Student: A phenylalanine stands out at this site on allograft inflammatory factor 1-like, in a helix that also presents greasy side chains and lysines.

The target sequence is: MSGELSNRFQGGKAFGLLKARQERRLAEINREFLCDQKYSDEENLPEKLTAFKEKYMEFDLNNEGEIDLMSLKRMMEKLGVPKTHLEMKKMISEVTGGVSDTISYRDFVNMMLGKRSAVLKLVMMFEGKANESSPKPVGPPPERDIASLP

The starting minibinder, 94 residues long, is: MLREYERELREAYEELISTMKKLLMAAFKADAAKSILEEIGPGDPRIRRAIKALEDILSRVEFLMKFADRVYERRVKRERREFERRLREWLRSQ

Here is the predicted structure of the unmutated complex.
Amino acid sequence: MSGELSNRFQGGKAFGLLKARQERRLAEINREFLCDQKYSDEENLPEKLTAFKEKYMEFDLNNEGEIDLMSLKRMMEKLGVPKTHLEMKKMISEVTGGVSDTISYRDFVNMMLGKRSAVLKLVMMFEGKANESSPKPVGPPPERDIASLP
Amino acid sequence: MLREYERELREAYEELISTMKKLLMAAFKADAAKSILEEIGPGDPRIRRAIKALEDILSRVEFLMKFADRVYERRVKRERREFERRLREWLRSQ
């Protein structure tokens, strides 16, 4: 936690440039997917890839811009579904085919578009919903009575 | 009236999110059972049938989670549009 604040204080512009470079890298990968014959039959692929890029950028990415075991551990703990180190490595291996200890953006897109229902895919689908129920909901629902408007 | 109706809808959405979490927990249990069976005897035809059944459970969970997600997103969009409509009407009546 404090390390995040220190990084932001020390390099606000540098952090913004890092995030912009990461997003541009993902957009380049999306262009590759748009030309990939494997997904030529996918409905609304451009819209899906845009949503996947936005979703992936919301995860806690490491310095290489990927999801690692620490990121997954924090995600599982936040969801209230703690897993052992070995269980999480197995989850990652099922998605990566065992070649990496991290989940790259390519791995993420292949998983989300893939037919196999790996548990990690289900976690990623749910994570967005858990974030919507984060500790700071908009005050009263946006149902503000007419009487409460200026 | 509208406030009570909106509260009921919010509670229904929270219940839907809770249900999605329960589906995810069931998927974890099915996957754990599958892993055990794969270790015990992947060559046994009866064990292979059980593994297939567990894979089918995972697929059904994914389907239900996608359905729940679509219902949730559709409702959120409808509520936003309705709120914006009410606000425009109120502003016009000023």
């Amino acid at each position: 936690m404090s390390g995040e604040l220190s990084n932001r204080f020390q390099g606000g512009k540098a952090f913004g440039l890092l995030k912009a470079r990461q997003e541009r890298r993902l957009a380049e990968i999306n262009r590759e997917f748009l030309c990939d014959q494997k997904y030529s039959d996918e409905e609304n692929l451009p819209e899906k890839l845009t949503a996947f890029k936005e979703k992936y950028m919301e995860f806690d990415l490491n310095n290489e811009g990927e999801i690692d075991l620490m990121s997954l551990k924090r995600m599982m703990e936040k969801l209230g579904v703690p897993k052992t180190h070995l269980e999480m490595k197995k989850m990652i291996s099922e998605v990566t085919g065992g070649v990496s200890d991290t989940i790259s953006y390519r791995d993420f897109v292949n998983m989300m578009l893939g037919k196999r229902s790996a548990v990690l895919k289900l976690v990623m689908m749910f994570e967005g919903k858990a974030n919507e129920s984060s500790p700071k909901p908009v005050g009263p629902p946006p149902e503000r009575d007419i009487a409460s408007l200026p | 009236m509208l406030r009570e109706y909106e509260r009921e809808l919010r509670e229904a959405y929270e219940e839907l999110i809770s249900t999605m979490k329960k589906l995810l927990m069931a998927a974890f249990k099915a996957d754990a059972a599958k892993s055990i069976l794969e270790e015990i005897g992947p060559g046994d035809p009866r064990i292979r049938r059980a593994i297939k059944a567990l894979e089918d459970i995972l697929s059904r969970v994914e389907f239900l989670m996608k359905f729940a997600d679509r219902v949730y997103e559709r409702r959120v969009k409808r509520e936003r549009r309705e709120f914006e409509r009410r606000l425009r009407e109120w502003l016009r009546s000023q």

How do they meet?

Tutor: Every structure and outcome here is a model's prediction, untested by experiment. That phenylalanine is target F126, touched by I17, M20, K21 and L24 on the binder's first helix. The second helix runs along target K121, L122, M125 and K129. Each round edits the best binder so far, the parent sequence, and is compared with it.

Student: True or false: L58F would cost the binder some predicted binding.

Tutor: True, a great deal. L58, on the second helix, only grazes target S117 and V119. Phenylalanine presses against both, plus A118 and L122, while binder I17 and M20 lose target F126 and binder F28 loses target M76. The ring may wedge the first helix away.

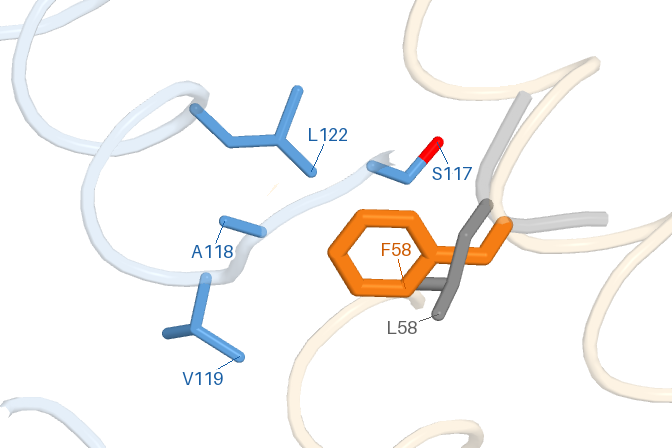
L58F beside target S117, A118, V119 and L122, with the old side chain gray, the new orange and target residues blue. Here and below, any dashes link polar atoms that lie close in one sampled model; the text follows the consensus of the predictions, so the two can differ.

Student: Describe the change in predicted affinity from M65Y+W90M.

Tutor: It holds steady. On the second helix, tyrosine keeps methionine's contacts with target L122 and M125 and adds packing and a backbone hydrogen bond with F126. Position 90 has no lasting contact either way. The pose shifts, and the extra contacts bring no evident benefit.

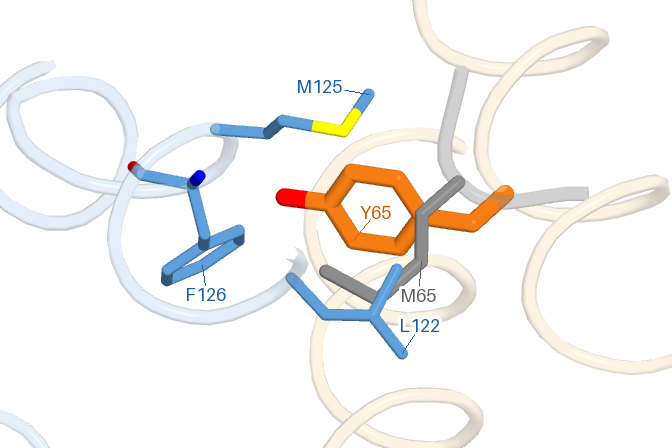
M65Y near target L122, M125 and F126, with the old binder overlaid on the new pose.

Student: How would binding shift with R3E+I17V?

Tutor: It is not expected to shift appreciably. Although the binder repositions, the smaller valine still reaches target F126 and K129. R3, at the first helix's start, only brushes target E143 and D145, so glutamate has little contact to lose.

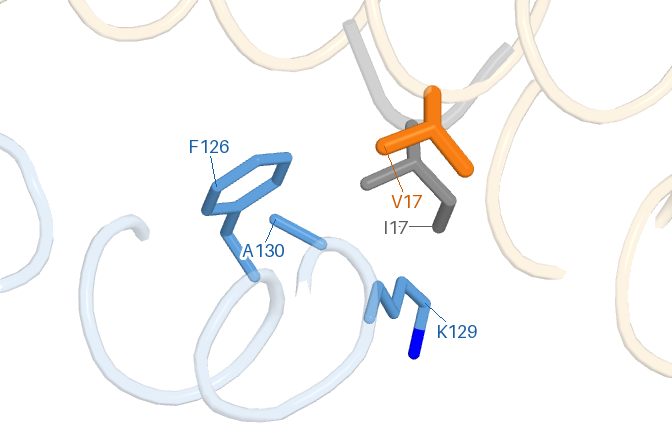
I17V near target F126, K129 and A130, with the old binder overlaid on the new pose.

Student: Judge F28L: does predicted binding drop?

Tutor: No, it holds steady. F28, on the first helix, lies against target M76, K83, V119 and V123. Leucine meets M76, V81 and V119, suggesting that this mostly greasy patch does not require a ring. The parent sequence stays unchanged.

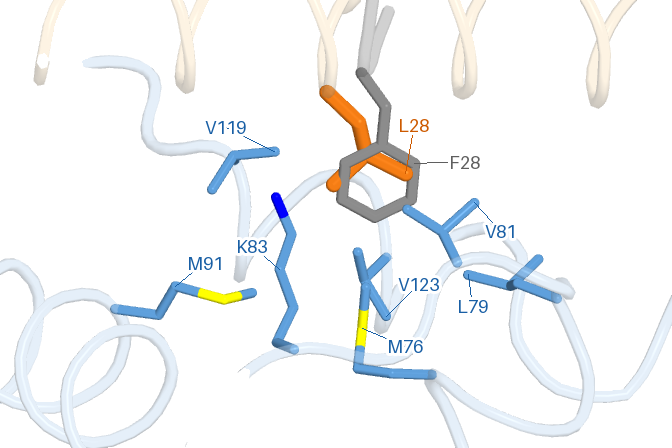
F28L among target M76, V81, K83, V119 and V123.

Student: Should I prioritize A27G+F28N when choosing binders to make?

Tutor: No, predicted binding falls sharply, and the binder cannot be placed reliably. Asparagine brings a polar group to that greasy patch. Glycine removes a methyl near target V119 and L122 and may loosen the helix. Either could be responsible.

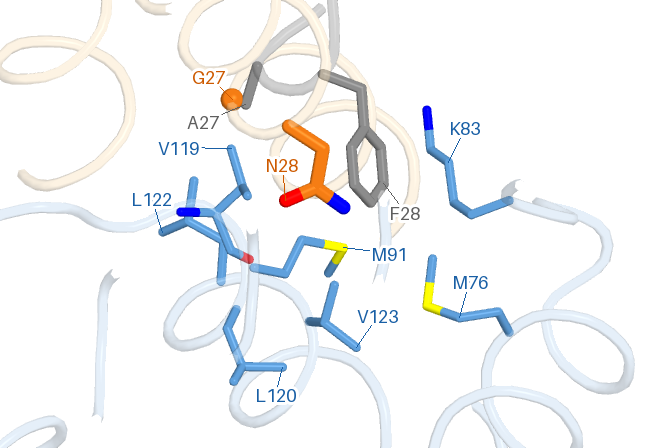
A27G+F28N overlaid on the earlier pose, near target M76, K83, V119, L122 and V123.

Student: True or false: K21R+D31A would cost predicted binding.

Tutor: True, much is lost, and no dependable pose emerges. Binder K21 touches target F126 and hydrogen-bonds to the L79 backbone. Farther along the first helix, D31 rests on target V119 near E94. Alanine should relieve repulsion from E94, but any relief is apparently outweighed.

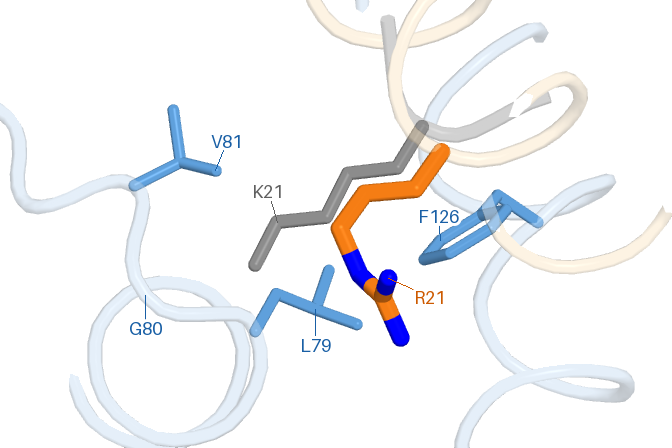
K21R overlaid on the earlier pose, near target L79, G80, V81 and F126.

Student: What happens to predicted affinity with L24F+F83I?

Tutor: It falls steeply, leaving the pose uncertain. Binder L24 nestles against target L122, V123 and F126, whereas F83, on the second helix, has no stable contact. Crowding at 24 is plausible, though the pair does not isolate it.

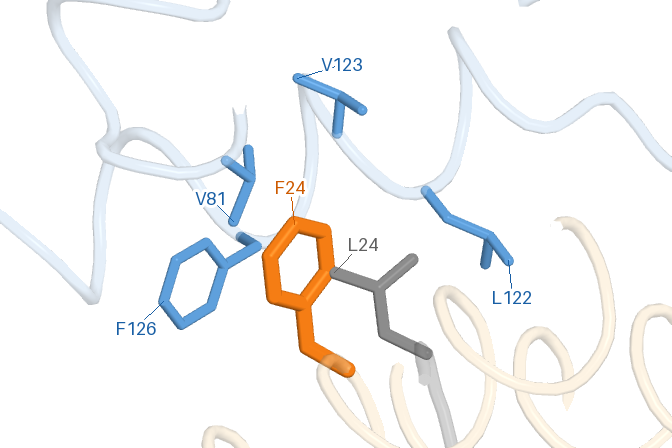
L24F beside target V81, L122, V123 and F126.

Student: How would binding shift with L24E alone?

Tutor: It is predicted to weaken greatly. There is no trustworthy pose to inspect, but burying a charge against target L122, V123 and F126 would probably strip away its water without supplying a polar partner.

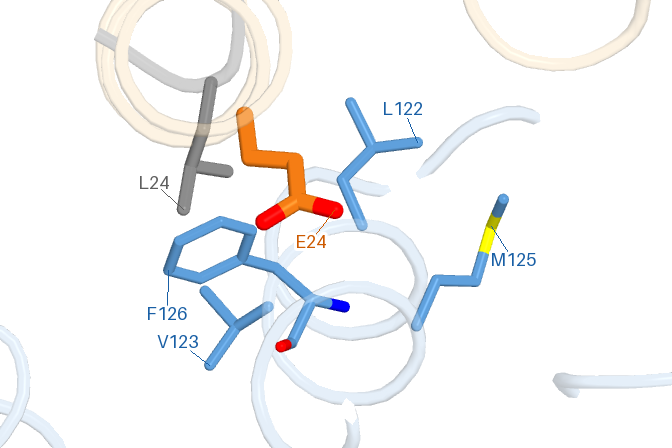
L24E overlaid on the earlier pose, near target L122, V123, M125 and F126.

Student: Judge I17L: does modelled binding drop?

Tutor: No, it climbs substantially. Isoleucine touches target F126 and K129; leucine, in a shifted pose, touches K129 and A130. Binder L16 also reaches target K129, and binder Y13 hydrogen-bonds to that lysine's backbone. Moving the side chain's branch outward may let the helix settle better. I17L joins the parent sequence.

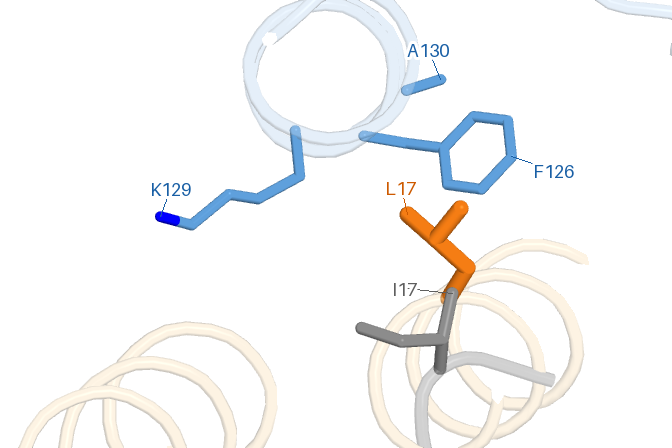
I17L near target F126, K129 and A130, with the old binder overlaid on the new pose.

Student: Should I prioritize A27T+E73F?

Tutor: No, computed binding falls a long way. Threonine makes fuller contact with target L122, but second-helix E73 trades its salt bridge to target K129 for simple packing. The pose moves, parting binder L16 from target K129 and binder M20 from target F126. Lost charge pairing or added bulk could explain it.

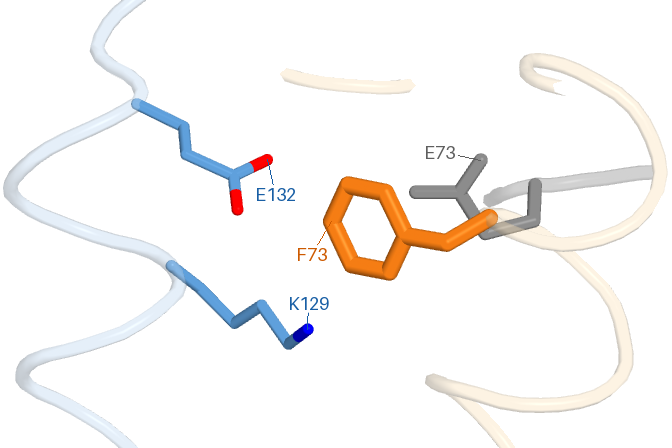
E73F beside target K129 and E132.

Student: True or false: L9I+K21V would reduce predicted binding.

Tutor: True, severely, and no convincing pose remains. On the first helix, L9 skims target P135 and K21 lies against target F126. Both replacements branch near the backbone, which helices tend to disfavor, and valine lacks lysine's reach.

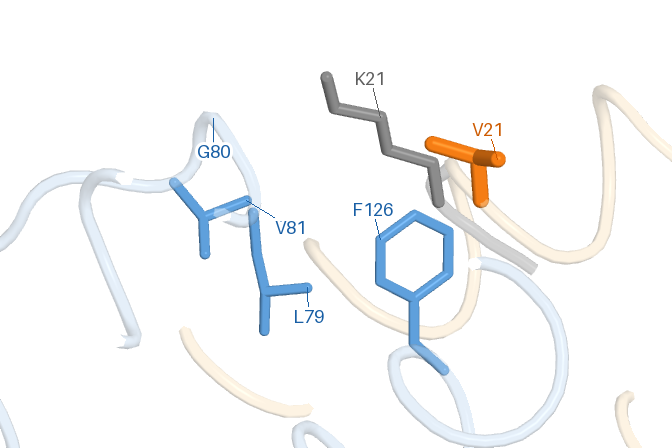
K21V overlaid on the earlier pose, near target L79, G80, V81 and F126.

Student: Describe the predicted affinity after L2A+D69N.

Tutor: It falls sharply. Alanine gives up light contact with target P137 and V138, while neutral asparagine loses a second-helix salt bridge to target K129. As the pose shifts, binder Y13, L16 and L17 lose target P135, K129 and A130, respectively. Neither edit can be blamed alone.

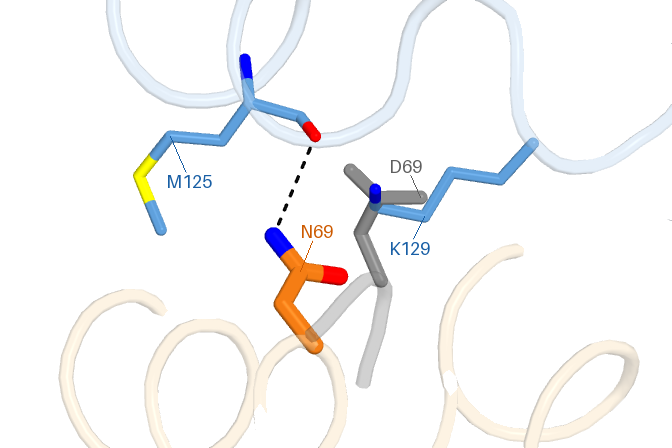
D69N near target M125 and K129, with the old binder overlaid on the new pose.

Student: How would binding respond to E6R+L17F?

Tutor: It is expected to weaken greatly. Arginine loses the contact that first-helix E6 makes with target P137. F17 reaches target F126 as well as K129 and A130, but the binder moves and its M20 loses that phenylalanine. The larger ring may displace its neighbor.

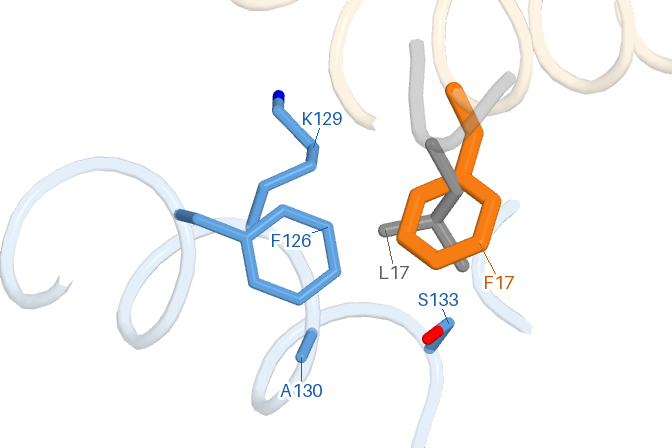
L17F near target F126, K129, A130 and S133, with the old binder overlaid on the new pose.

Student: Judge K21R+S35E: does predicted binding drop?

Tutor: Yes, heavily. Arginine adds a hydrogen bond to the target L79 backbone, and first-helix E35 replaces serine's hydrogen bond to target K90 with a salt bridge. However, it also nears negatively charged target E94, and the shifted pose takes binder Y13 and L16 off target K129. Those costs may outweigh the new bonds.

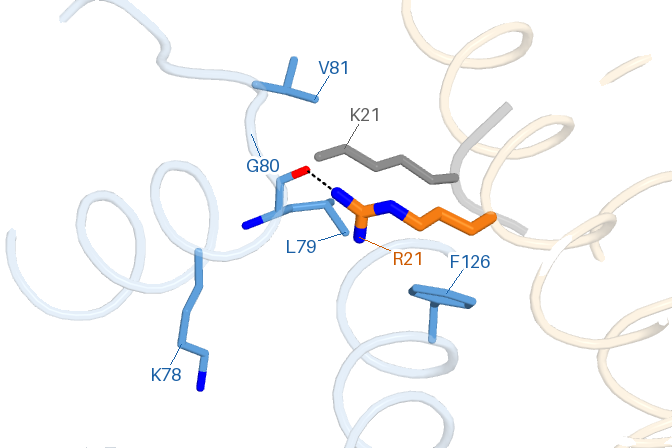
K21R beside target K78, L79, G80, V81 and F126.

Student: Should I prioritize Y13H+D69S?

Tutor: Yes, predicted binding rises, and both edits enter the parent sequence. Histidine keeps the hydrogen bond to the target K129 backbone but drops packing on S134 and P135. Serine gives up the K129 salt bridge. These losses do not explain the gain, though new contacts might: binder L2 meets target A147, and binder W90 meets target L149.

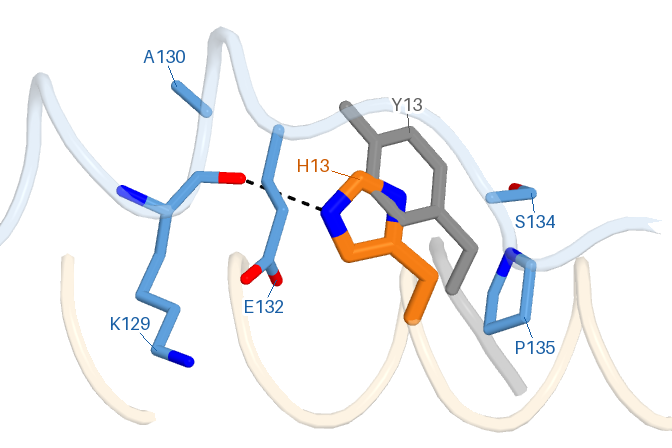
Y13H beside target K129, A130, E132, S134 and P135.

Student: True or false: A27S+K66G would cost modelled binding.

Tutor: True, a large amount, and the pose becomes unreliable. Serine puts a hydroxyl near greasy target V119 and L122. Glycine removes a like charge near target K121, but also sacrifices packing on M125 and may destabilize the second helix.

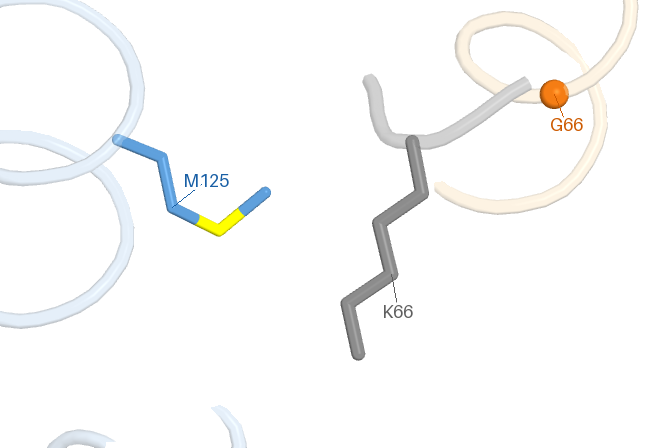
K66G overlaid on the earlier pose, near target M125.

Student: Describe the change in predicted affinity from M20W+S69D.

Tutor: It falls. Tryptophan keeps target F126 and K129 and adds M125, while aspartate restores the K129 salt bridge. Yet binder E62 loses target M125 and binder M65 loses target F126, so the bulky ring may crowd the second helix.

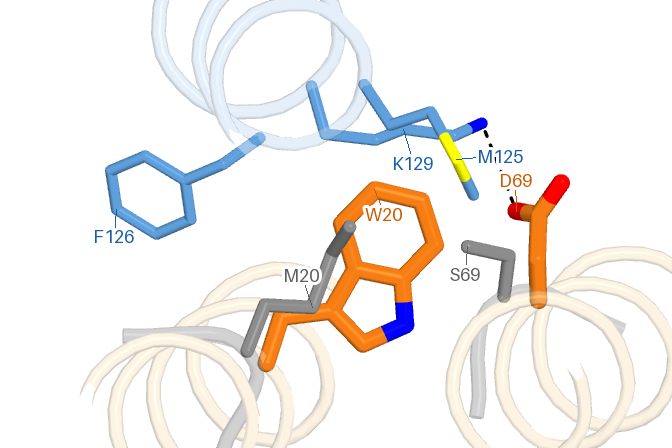
M20W+S69D beside target M125, F126 and K129.

Student: How would binding shift with L24H+Y72R?

Tutor: It is predicted to weaken drastically, with no settled pose. Y72, on the second helix, only grazes target E132 and P135. A polar histidine against target L122, V123 and F126 is the likelier problem, consistent with the other replacements of binder L24.

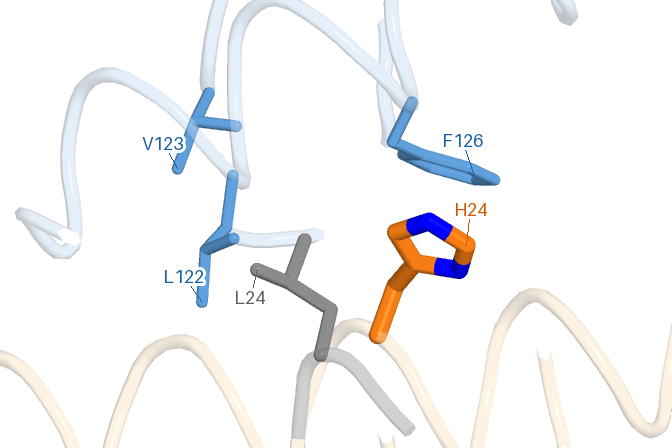
L24H overlaid on the earlier pose, near target L122, V123 and F126.

Student: Which design comes out best, and what does this target want?

Tutor: The best carries Y13H+I17L+D69S and is predicted to bind far better than the start.

Its sequence is: MLREYERELREAHEELLSTMKKLLMAAFKADAAKSILEEIGPGDPRIRRAIKALEDILSRVEFLMKFASRVYERRVKRERREFERRLREWLRSQ

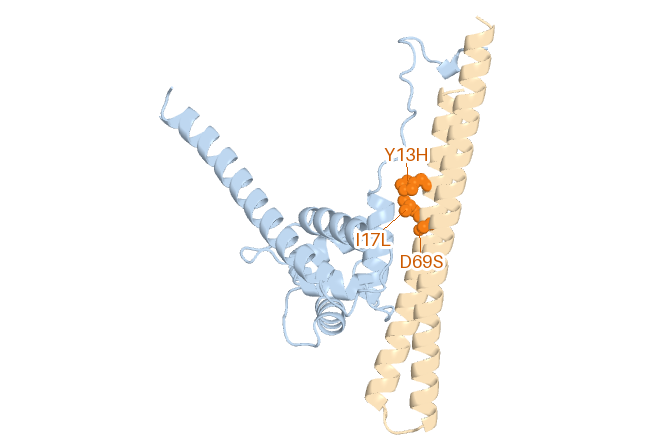
The whole final complex, with the target pale blue, the binder pale orange and Y13H+I17L+D69S as orange spheres.

The predictions favor medium-sized hydrophobic side chains around target F126: binder L17, M20 and L24, with M65 alongside. Leucine at 17 is the one isolated gain. Binder position 28 accepts phenylalanine or leucine against target V119, and 65 appears to tolerate tyrosine.

Around that core, the favored design pairs binder E62 with target S117 and K121, binder S35 with target K90, and binder H13 and E73 with the backbone and charge of target K129. A salt bridge from binder position 69 appears dispensable.

The predictions argue against a charge at binder position 24 or a ring at 58. Less directly, since those edits come in pairs, they discourage rings at 17, 20 and 24, asparagine at 28, glycine within the helices, and replacing K21 or A27. They favor a close fit along both helices over a new contact that dislodges its neighbors.